Student: The target is profilin from Coemansia: MSGWDQYVQQIASMGGVEKVAIVGEYHDASTNAVQKSVWAKNSGFKDDAASTKCLLDLLDFQNNIPTFQASGIYPEPNVKFMFVRPDENYIVGKKNQDTLYVVSFKQGVFVVIHNSEGVAGNILNTVNKLADHIRTSYGA
The starting design is a 63-residue minibinder: NSSSLSESEREELERELDELFEKYFDVLREIIRNPGAPFSPADSEALEEFFTMFFAIMRRLNQ

Co-folded model of the target and the binder:
């Protein structure tokens, strides 16, 4: 189990949280290439190529706000969340009783989906505090 | 209102959170530097302790 696997496990332990993924990029200095990958996720997200692509595309959410406003947010194939609001470092989406957060920590994003049992705001604040610490402390 | 924090209580919790992040700084840094790398049992236990205390503080701050 990696440290990011433990982050996923811990975030998923919050009440009402169903799906958690951590998607990141790593710059390989020897090749000067950026590698995007899903660093960790729980079983709520599927492993197939289409599901993986949906998650990878969320890395660039800050450059896609107009698209999300016009067409919605798709954390999974054919699963549309209505765009609710942006922030400097995160976005919020809604679908029926489910809420989506995509929260940037610079090298990657937390992707979190919770149901109606989840306390909106509390989950976001908690995940964003983790992201804020990464952004400010570990190689901004 | 029974769920509201006083300003001084909120400030204390924020300081406790800063101290918590400082206490576990090295373990947290290694996670960020090494995506996917396995943890030792000691590092894994340290991270579990971090999250236990982190969630306790966040539950108070989210009141």
């Amino acid at each position: 189990m990696s440290g990011w696997d433990q982050y996923v496990q811990q975030i998923a332990s919050m009440g009402g949280v169903e799906k958690v993924a951590i998607v990141g990029e790593y710059h390989d200095a020897s090749t000067n290439a950026v590698q995007k990958s899903v660093w960790a996720k729980n079983s709520g997200f599927k492993d197939d190529a289409a599901s993986t692509k949906c998650l990878l595309d969320l890395l660039d959410f800050q450059n896609n706000i107009p698209t999300f406003q016009a067409s919605g947010i798709y954390p999974e194939p054919n699963v549309k969340f209505m765009f609710v609001r942006p922030d400097e470092n995160y976005i919020v989406g809604k679908k029926n009783q489910d809420t989506l957060y995509v929260v940037s920590f610079k090298q990657g994003v937390f992707v979190v989906i919770h149901n109606s049992e989840g306390v909106a705001g509390n989950i976001l604040n908690t995940v964003n505090k983790l992201a804020d610490h990464i952004r400010t402390s570990y190689g901004a | 209102n029974s769920s509201s924090l006083s300003e001084s209580e909120r400030e204390e919790l924020e300081r406790e959170l800063d101290e918590l992040f400082e206490k576990y700084f090295d373990v947290l840094r290694e996670i960020i530097r090494n995506p996917g790398a396995p943890f030792s049992p000691a590092d894994s236990e340290a991270l579990e302790e971090f999250f236990t205390m982190f969630f306790a503080i966040m539950r108070r701050l989210n009141q």
How does it sit?

Tutor: Its two helices lie across the target's terminal helices. The binder's first helix reaches target Trp4, Lys129, His133 and Tyr138, its loop meets Met1 and Trp39, and its second helix covers Gln6, Tyr7, Gln10, Thr126 and Leu130. All structures and binding effects here are computed, not measured.

Student: How does valine in place of the binder's Ile32 change affinity?

Tutor: It probably leaves it unchanged. Valine keeps isoleucine's contacts with target Trp4, Ile134 and Tyr138, so the extra carbon seems dispensable. Binder Phe25 loses its backbone hydrogen bond to Tyr138 at no evident cost.

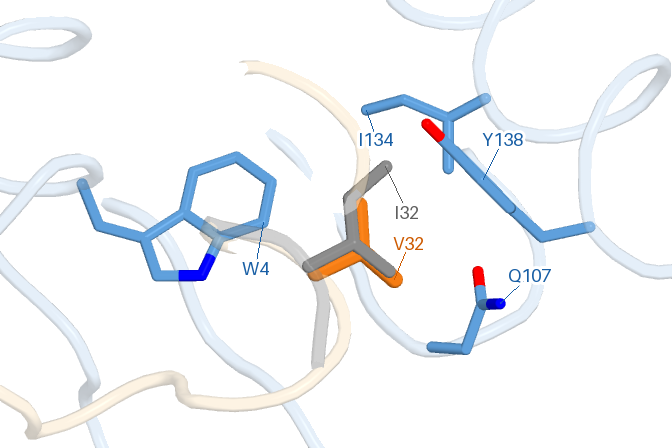
Valine in place of Ile32 near target Trp4, Ile134 and Tyr138, with the old side chain gray, the new orange and the target blue. Only one of the repeated predictions is pictured each time, with dashes for its possible hydrogen bonds; the text goes by what most predictions agree on, which may be fewer bonds.

Student: Does aspartate in place of Ser44, in the second helix, make a stronger partner?

Tutor: No, an equivalent one is predicted. Both residues hydrogen-bond to target Gln6, and an added backbone bond from binder Glu48 to that glutamine brings no clear gain.

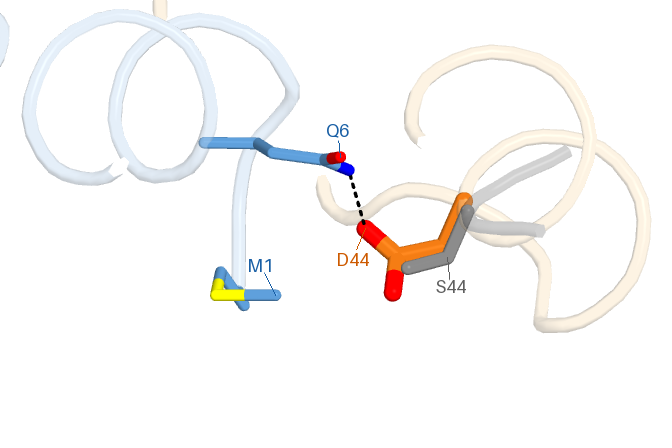
Aspartate in place of Ser44, beside target Met1 and Gln6.

Student: Does aspartate in place of Phe25, in the first helix, make the binder stick better?

Tutor: Yes, predicted binding improves, and this mutant becomes the incumbent. Phenylalanine rests against target Tyr138 and bonds to it through the backbone; aspartate instead makes a side-chain hydrogen bond. A polar partner may suit this tyrosine better, even though binder Leu28 loses touch with target Tyr7.

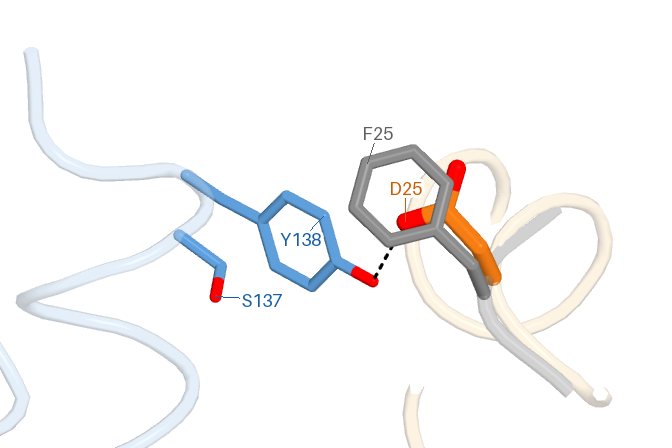
Aspartate in place of Phe25, beside target Ser137 and Tyr138.

Student: Up, down or flat: binding with tryptophan in place of Phe21?

Tutor: Flat, by prediction. This first-helix ring keeps target His133 and trades Lys129 for Leu130, while binder Pro35 picks up target Tyr26. There seems to be room for the larger ring, but no reward.

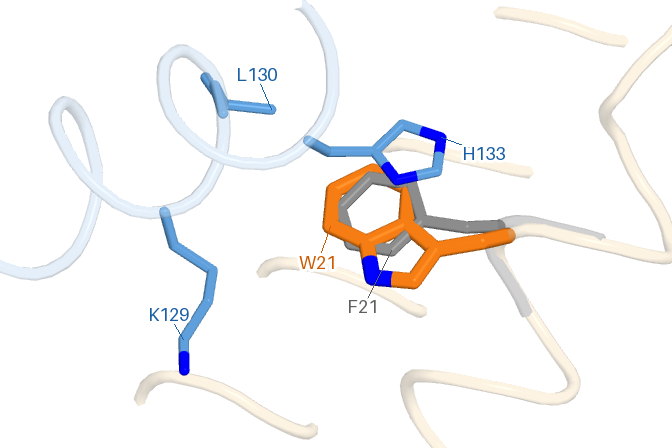
Tryptophan in place of Phe21, near target Lys129, Leu130 and His133.

Student: What does tyrosine in place of Phe55, in the second helix, do to affinity?

Tutor: Probably very little. The ring still lies against target Gln10, Met14 and Thr126, and tyrosine adds a hydrogen bond to Gln10's backbone. The loss of binder Met58's contact with target Asn125 may offset that.

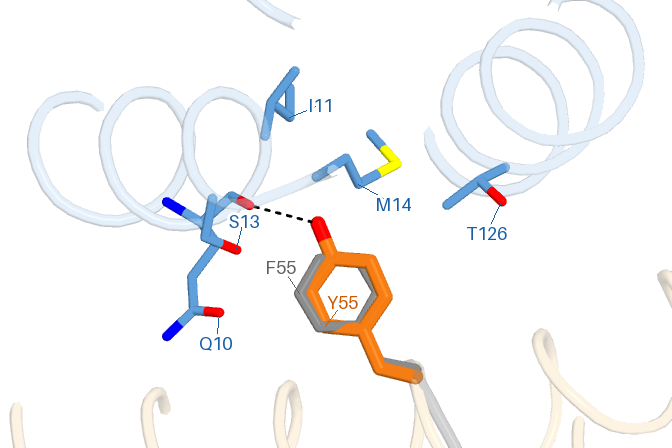
Tyrosine in place of Phe55, near target Gln10, Met14 and Thr126.

Student: Would lysine in place of Pro38 give the target a stronger partner?

Tutor: No, a comparable one is expected. Either residue only grazes target Met1 and Ser2 from the loop, so the new charge has little to engage.

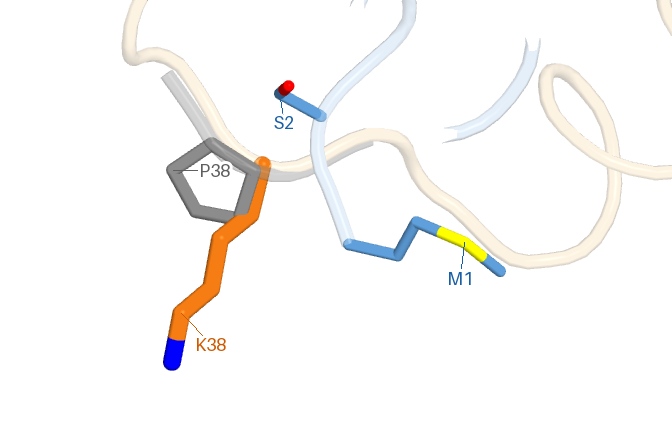
Lysine in place of Pro38, near target Met1 and Ser2.

Student: Does histidine in place of Phe51 help it stick?

Tutor: No, it makes predicted binding far worse. From the second helix, phenylalanine spans target Tyr7, Gln10 and Leu130; histidine reaches Gln6 but loses Leu130. Despite new contacts elsewhere, binder Leu47 also leaves Tyr7, and Phe39 loses its backbone bond to target Met1. A smaller, polar ring likely fills this hydrophobic spot poorly.

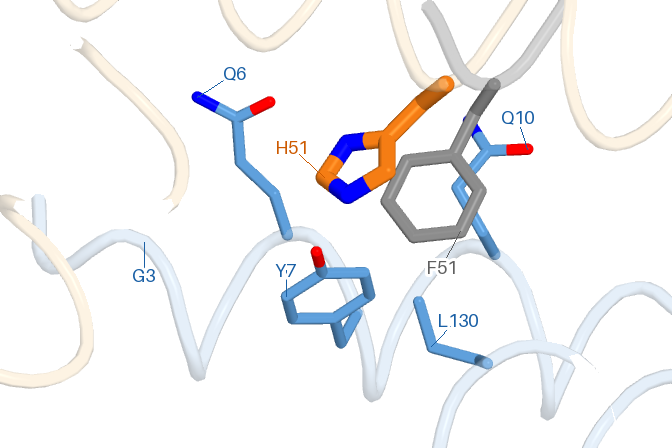
Histidine in place of Phe51, among target Gln6, Tyr7, Gln10 and Leu130.

Student: Up, down or flat with tryptophan in place of Phe54, a turn further along?

Tutor: Sharply down, in the prediction. Both rings contact target Thr126, Lys129 and Leu130. Binder Phe21 loses Lys129, but tryptophan at 21 gives that up harmlessly, so the contacts don't explain the drop. Crowding is one possibility.

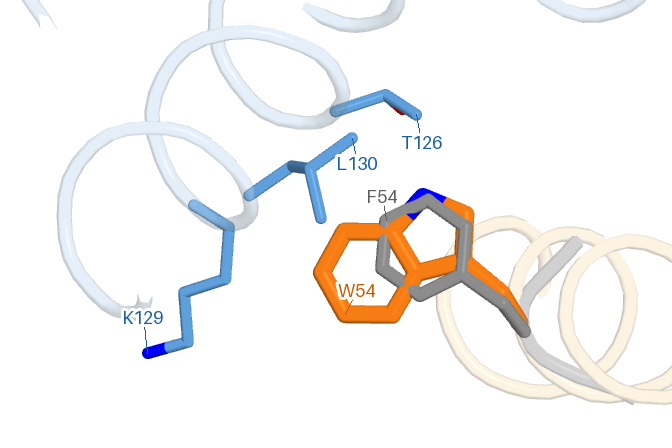
Tryptophan in place of Phe54, against target Thr126, Lys129 and Leu130.

Student: How does valine in place of Ala37 affect affinity?

Tutor: It probably stays the same. This loop alanine only brushes target Ser2 and Gly3, and valine just Ser2, so the added bulk finds little to pack against.

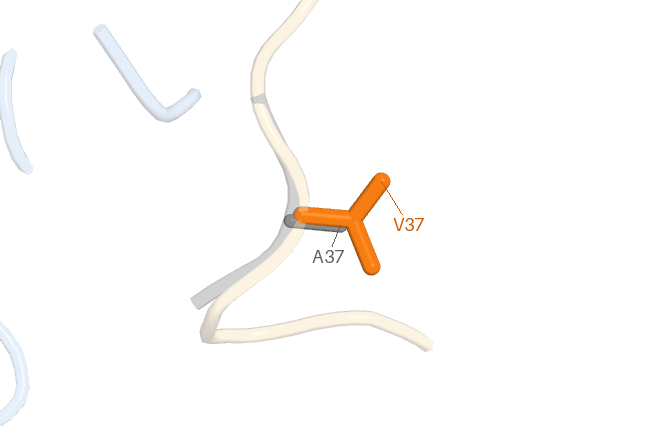
Valine in place of Ala37, with no target residue close enough to draw.

Student: Is the binder a stronger partner with methionine in place of Phe21?

Tutor: No, it is predicted to be weaker. Methionine keeps target His133, adding a backbone hydrogen bond, but loses Lys129. Binder Asp25, Leu28 and Arg29 all leave target Tyr138, with Asp25 and Leu28 turning to His133. That rearrangement may matter more than the missing ring.

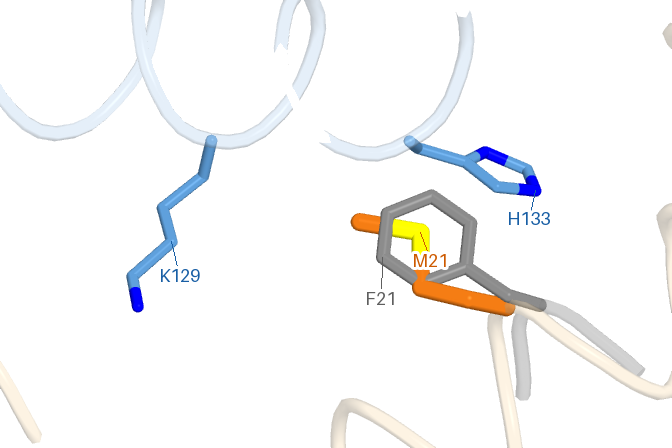
Methionine in place of Phe21, near target Lys129 and His133.

Student: Does valine in place of Ile31, in the first helix, make it stick better?

Tutor: Yes, modelled binding improves, so the incumbent now carries Asp25 and Val31. Like isoleucine, valine nestles against target Gly3, Trp4 and Tyr7, with a backbone hydrogen bond to Trp4. Unchanged contacts can't explain the gain, though the shorter side chain may fit more easily.

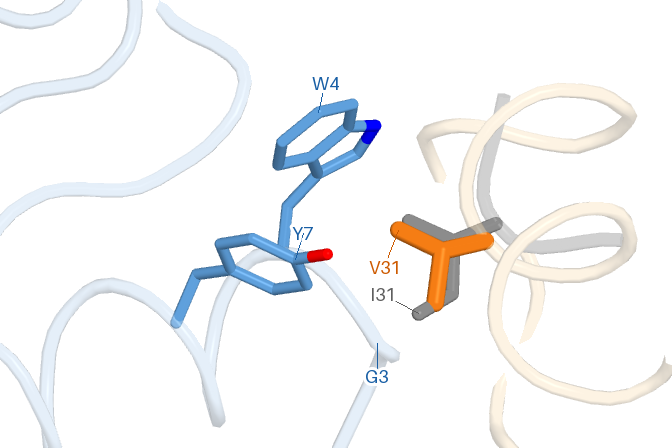
Valine in place of Ile31, against target Gly3, Trp4 and Tyr7.

Student: Up, down or flat with valine in place of Phe51?

Tutor: Predicted binding goes far down. Valine keeps target Tyr7 and Gln10 but, like histidine, misses Leu130, and binder Phe39 again loses its bond to Met1. Binder Phe50 and Phe55 gain contacts without making up for it. Hydrophobicity alone seems insufficient here; the position probably needs phenylalanine's reach too.

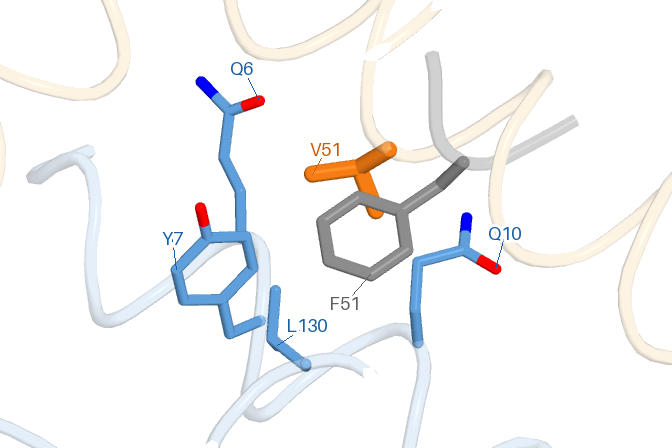
Valine in place of Phe51, near target Tyr7, Gln10 and Leu130.

Student: How does methionine in place of Phe55 change affinity?

Tutor: Probably hardly at all. It gives up target Gln10 but still covers Met14 and Thr126, suggesting that this position can do without a ring.

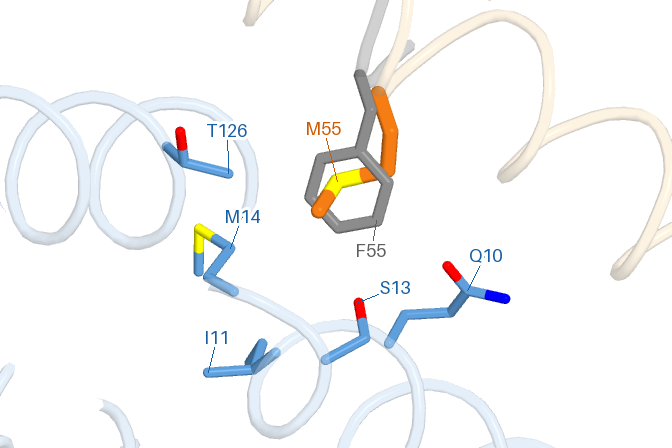
Methionine in place of Phe55, near target Gln10, Met14 and Thr126.

Student: Does alanine in place of Glu22 make a stronger partner?

Tutor: No, the computed result is equivalent. Neither residue has a lasting contact with the target from this first-helix position, so removing the charge appears to cost nothing.

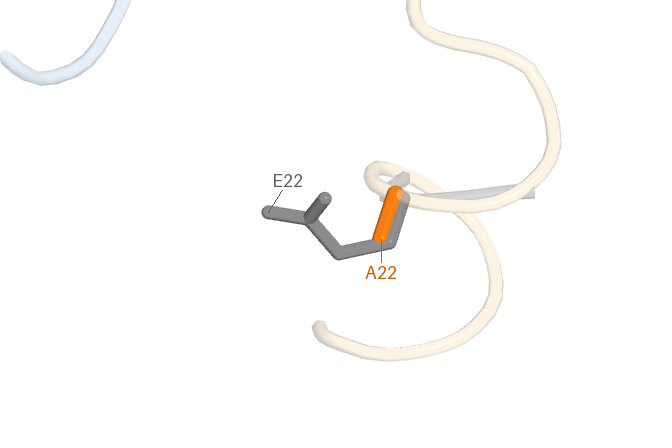
Alanine in place of Glu22, with no target residue near enough to show.

Student: Does arginine in place of Glu11 improve sticking?

Tutor: No, predicted binding stays roughly where it is. The substitution reverses a charge early in the first helix, where neither side chain steadily engages the target.

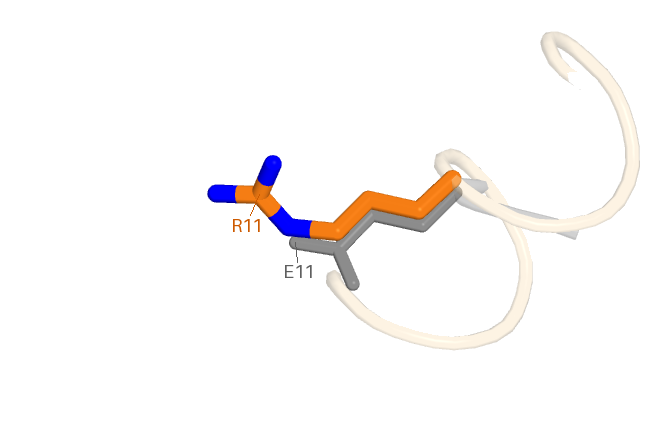
Arginine in place of Glu11, with no target residue within drawing range.

Student: Up, down or flat with methionine in place of Phe21, now alongside Val31?

Tutor: Flat, as modelled. Methionine again keeps target His133 and loses Lys129, but this time the Tyr138 contacts survive. That fits the idea that the earlier penalty comes from the rearrangement, without proving it.

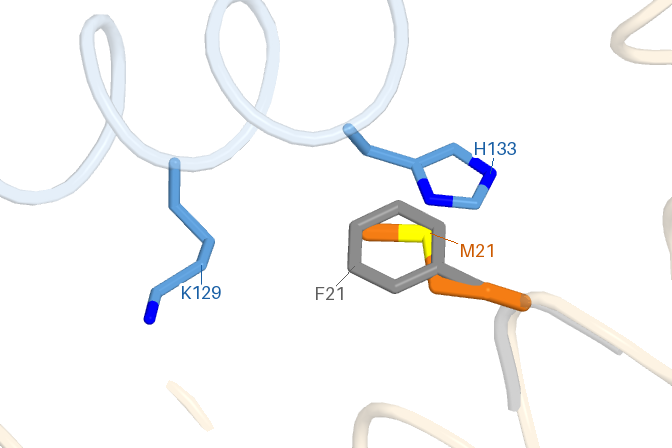
Methionine in place of Phe21 in the Val31 design, near target Lys129 and His133.

Student: Which design comes out best?

Tutor: The incumbent with aspartate in place of Phe25 and valine in place of Ile31. It has a confidently modelled interface and is predicted to bind better than the start: NSSSLSESEREELERELDELFEKYDDVLREVIRNPGAPFSPADSEALEEFFTMFFAIMRRLNQ

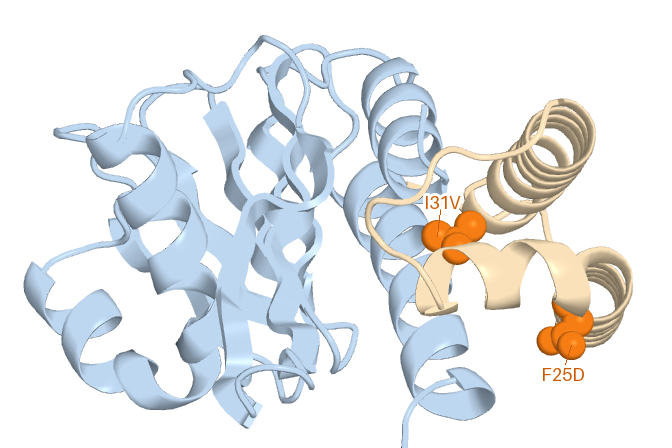
The final complex, with the target pale blue, the binder pale orange and the changed side chains as orange spheres.

Student: So what does this target want from a binder?

Tutor: The predictions favor phenylalanine at binder positions 51 and 54, flanking target Leu130. They favor a compact hydrophobic residue at 31 against Gly3, Trp4 and Tyr7, either valine or isoleucine at 32, and aspartate at 25 to hydrogen-bond with Tyr138. Binder Glu14's salt bridge to target Lys129 and Asn62's bonds to Asn125 and Thr126 persist in the final model, though their worth is untested.

Position 55 accepts phenylalanine, tyrosine or methionine, and 44 takes serine or aspartate. At 21 an aromatic ring looks safer than methionine, while the substitutions at 11, 22, 37 and 38 make little difference. Above all, the predictions argue against a smaller or polar side chain at 51 and against tryptophan at 54.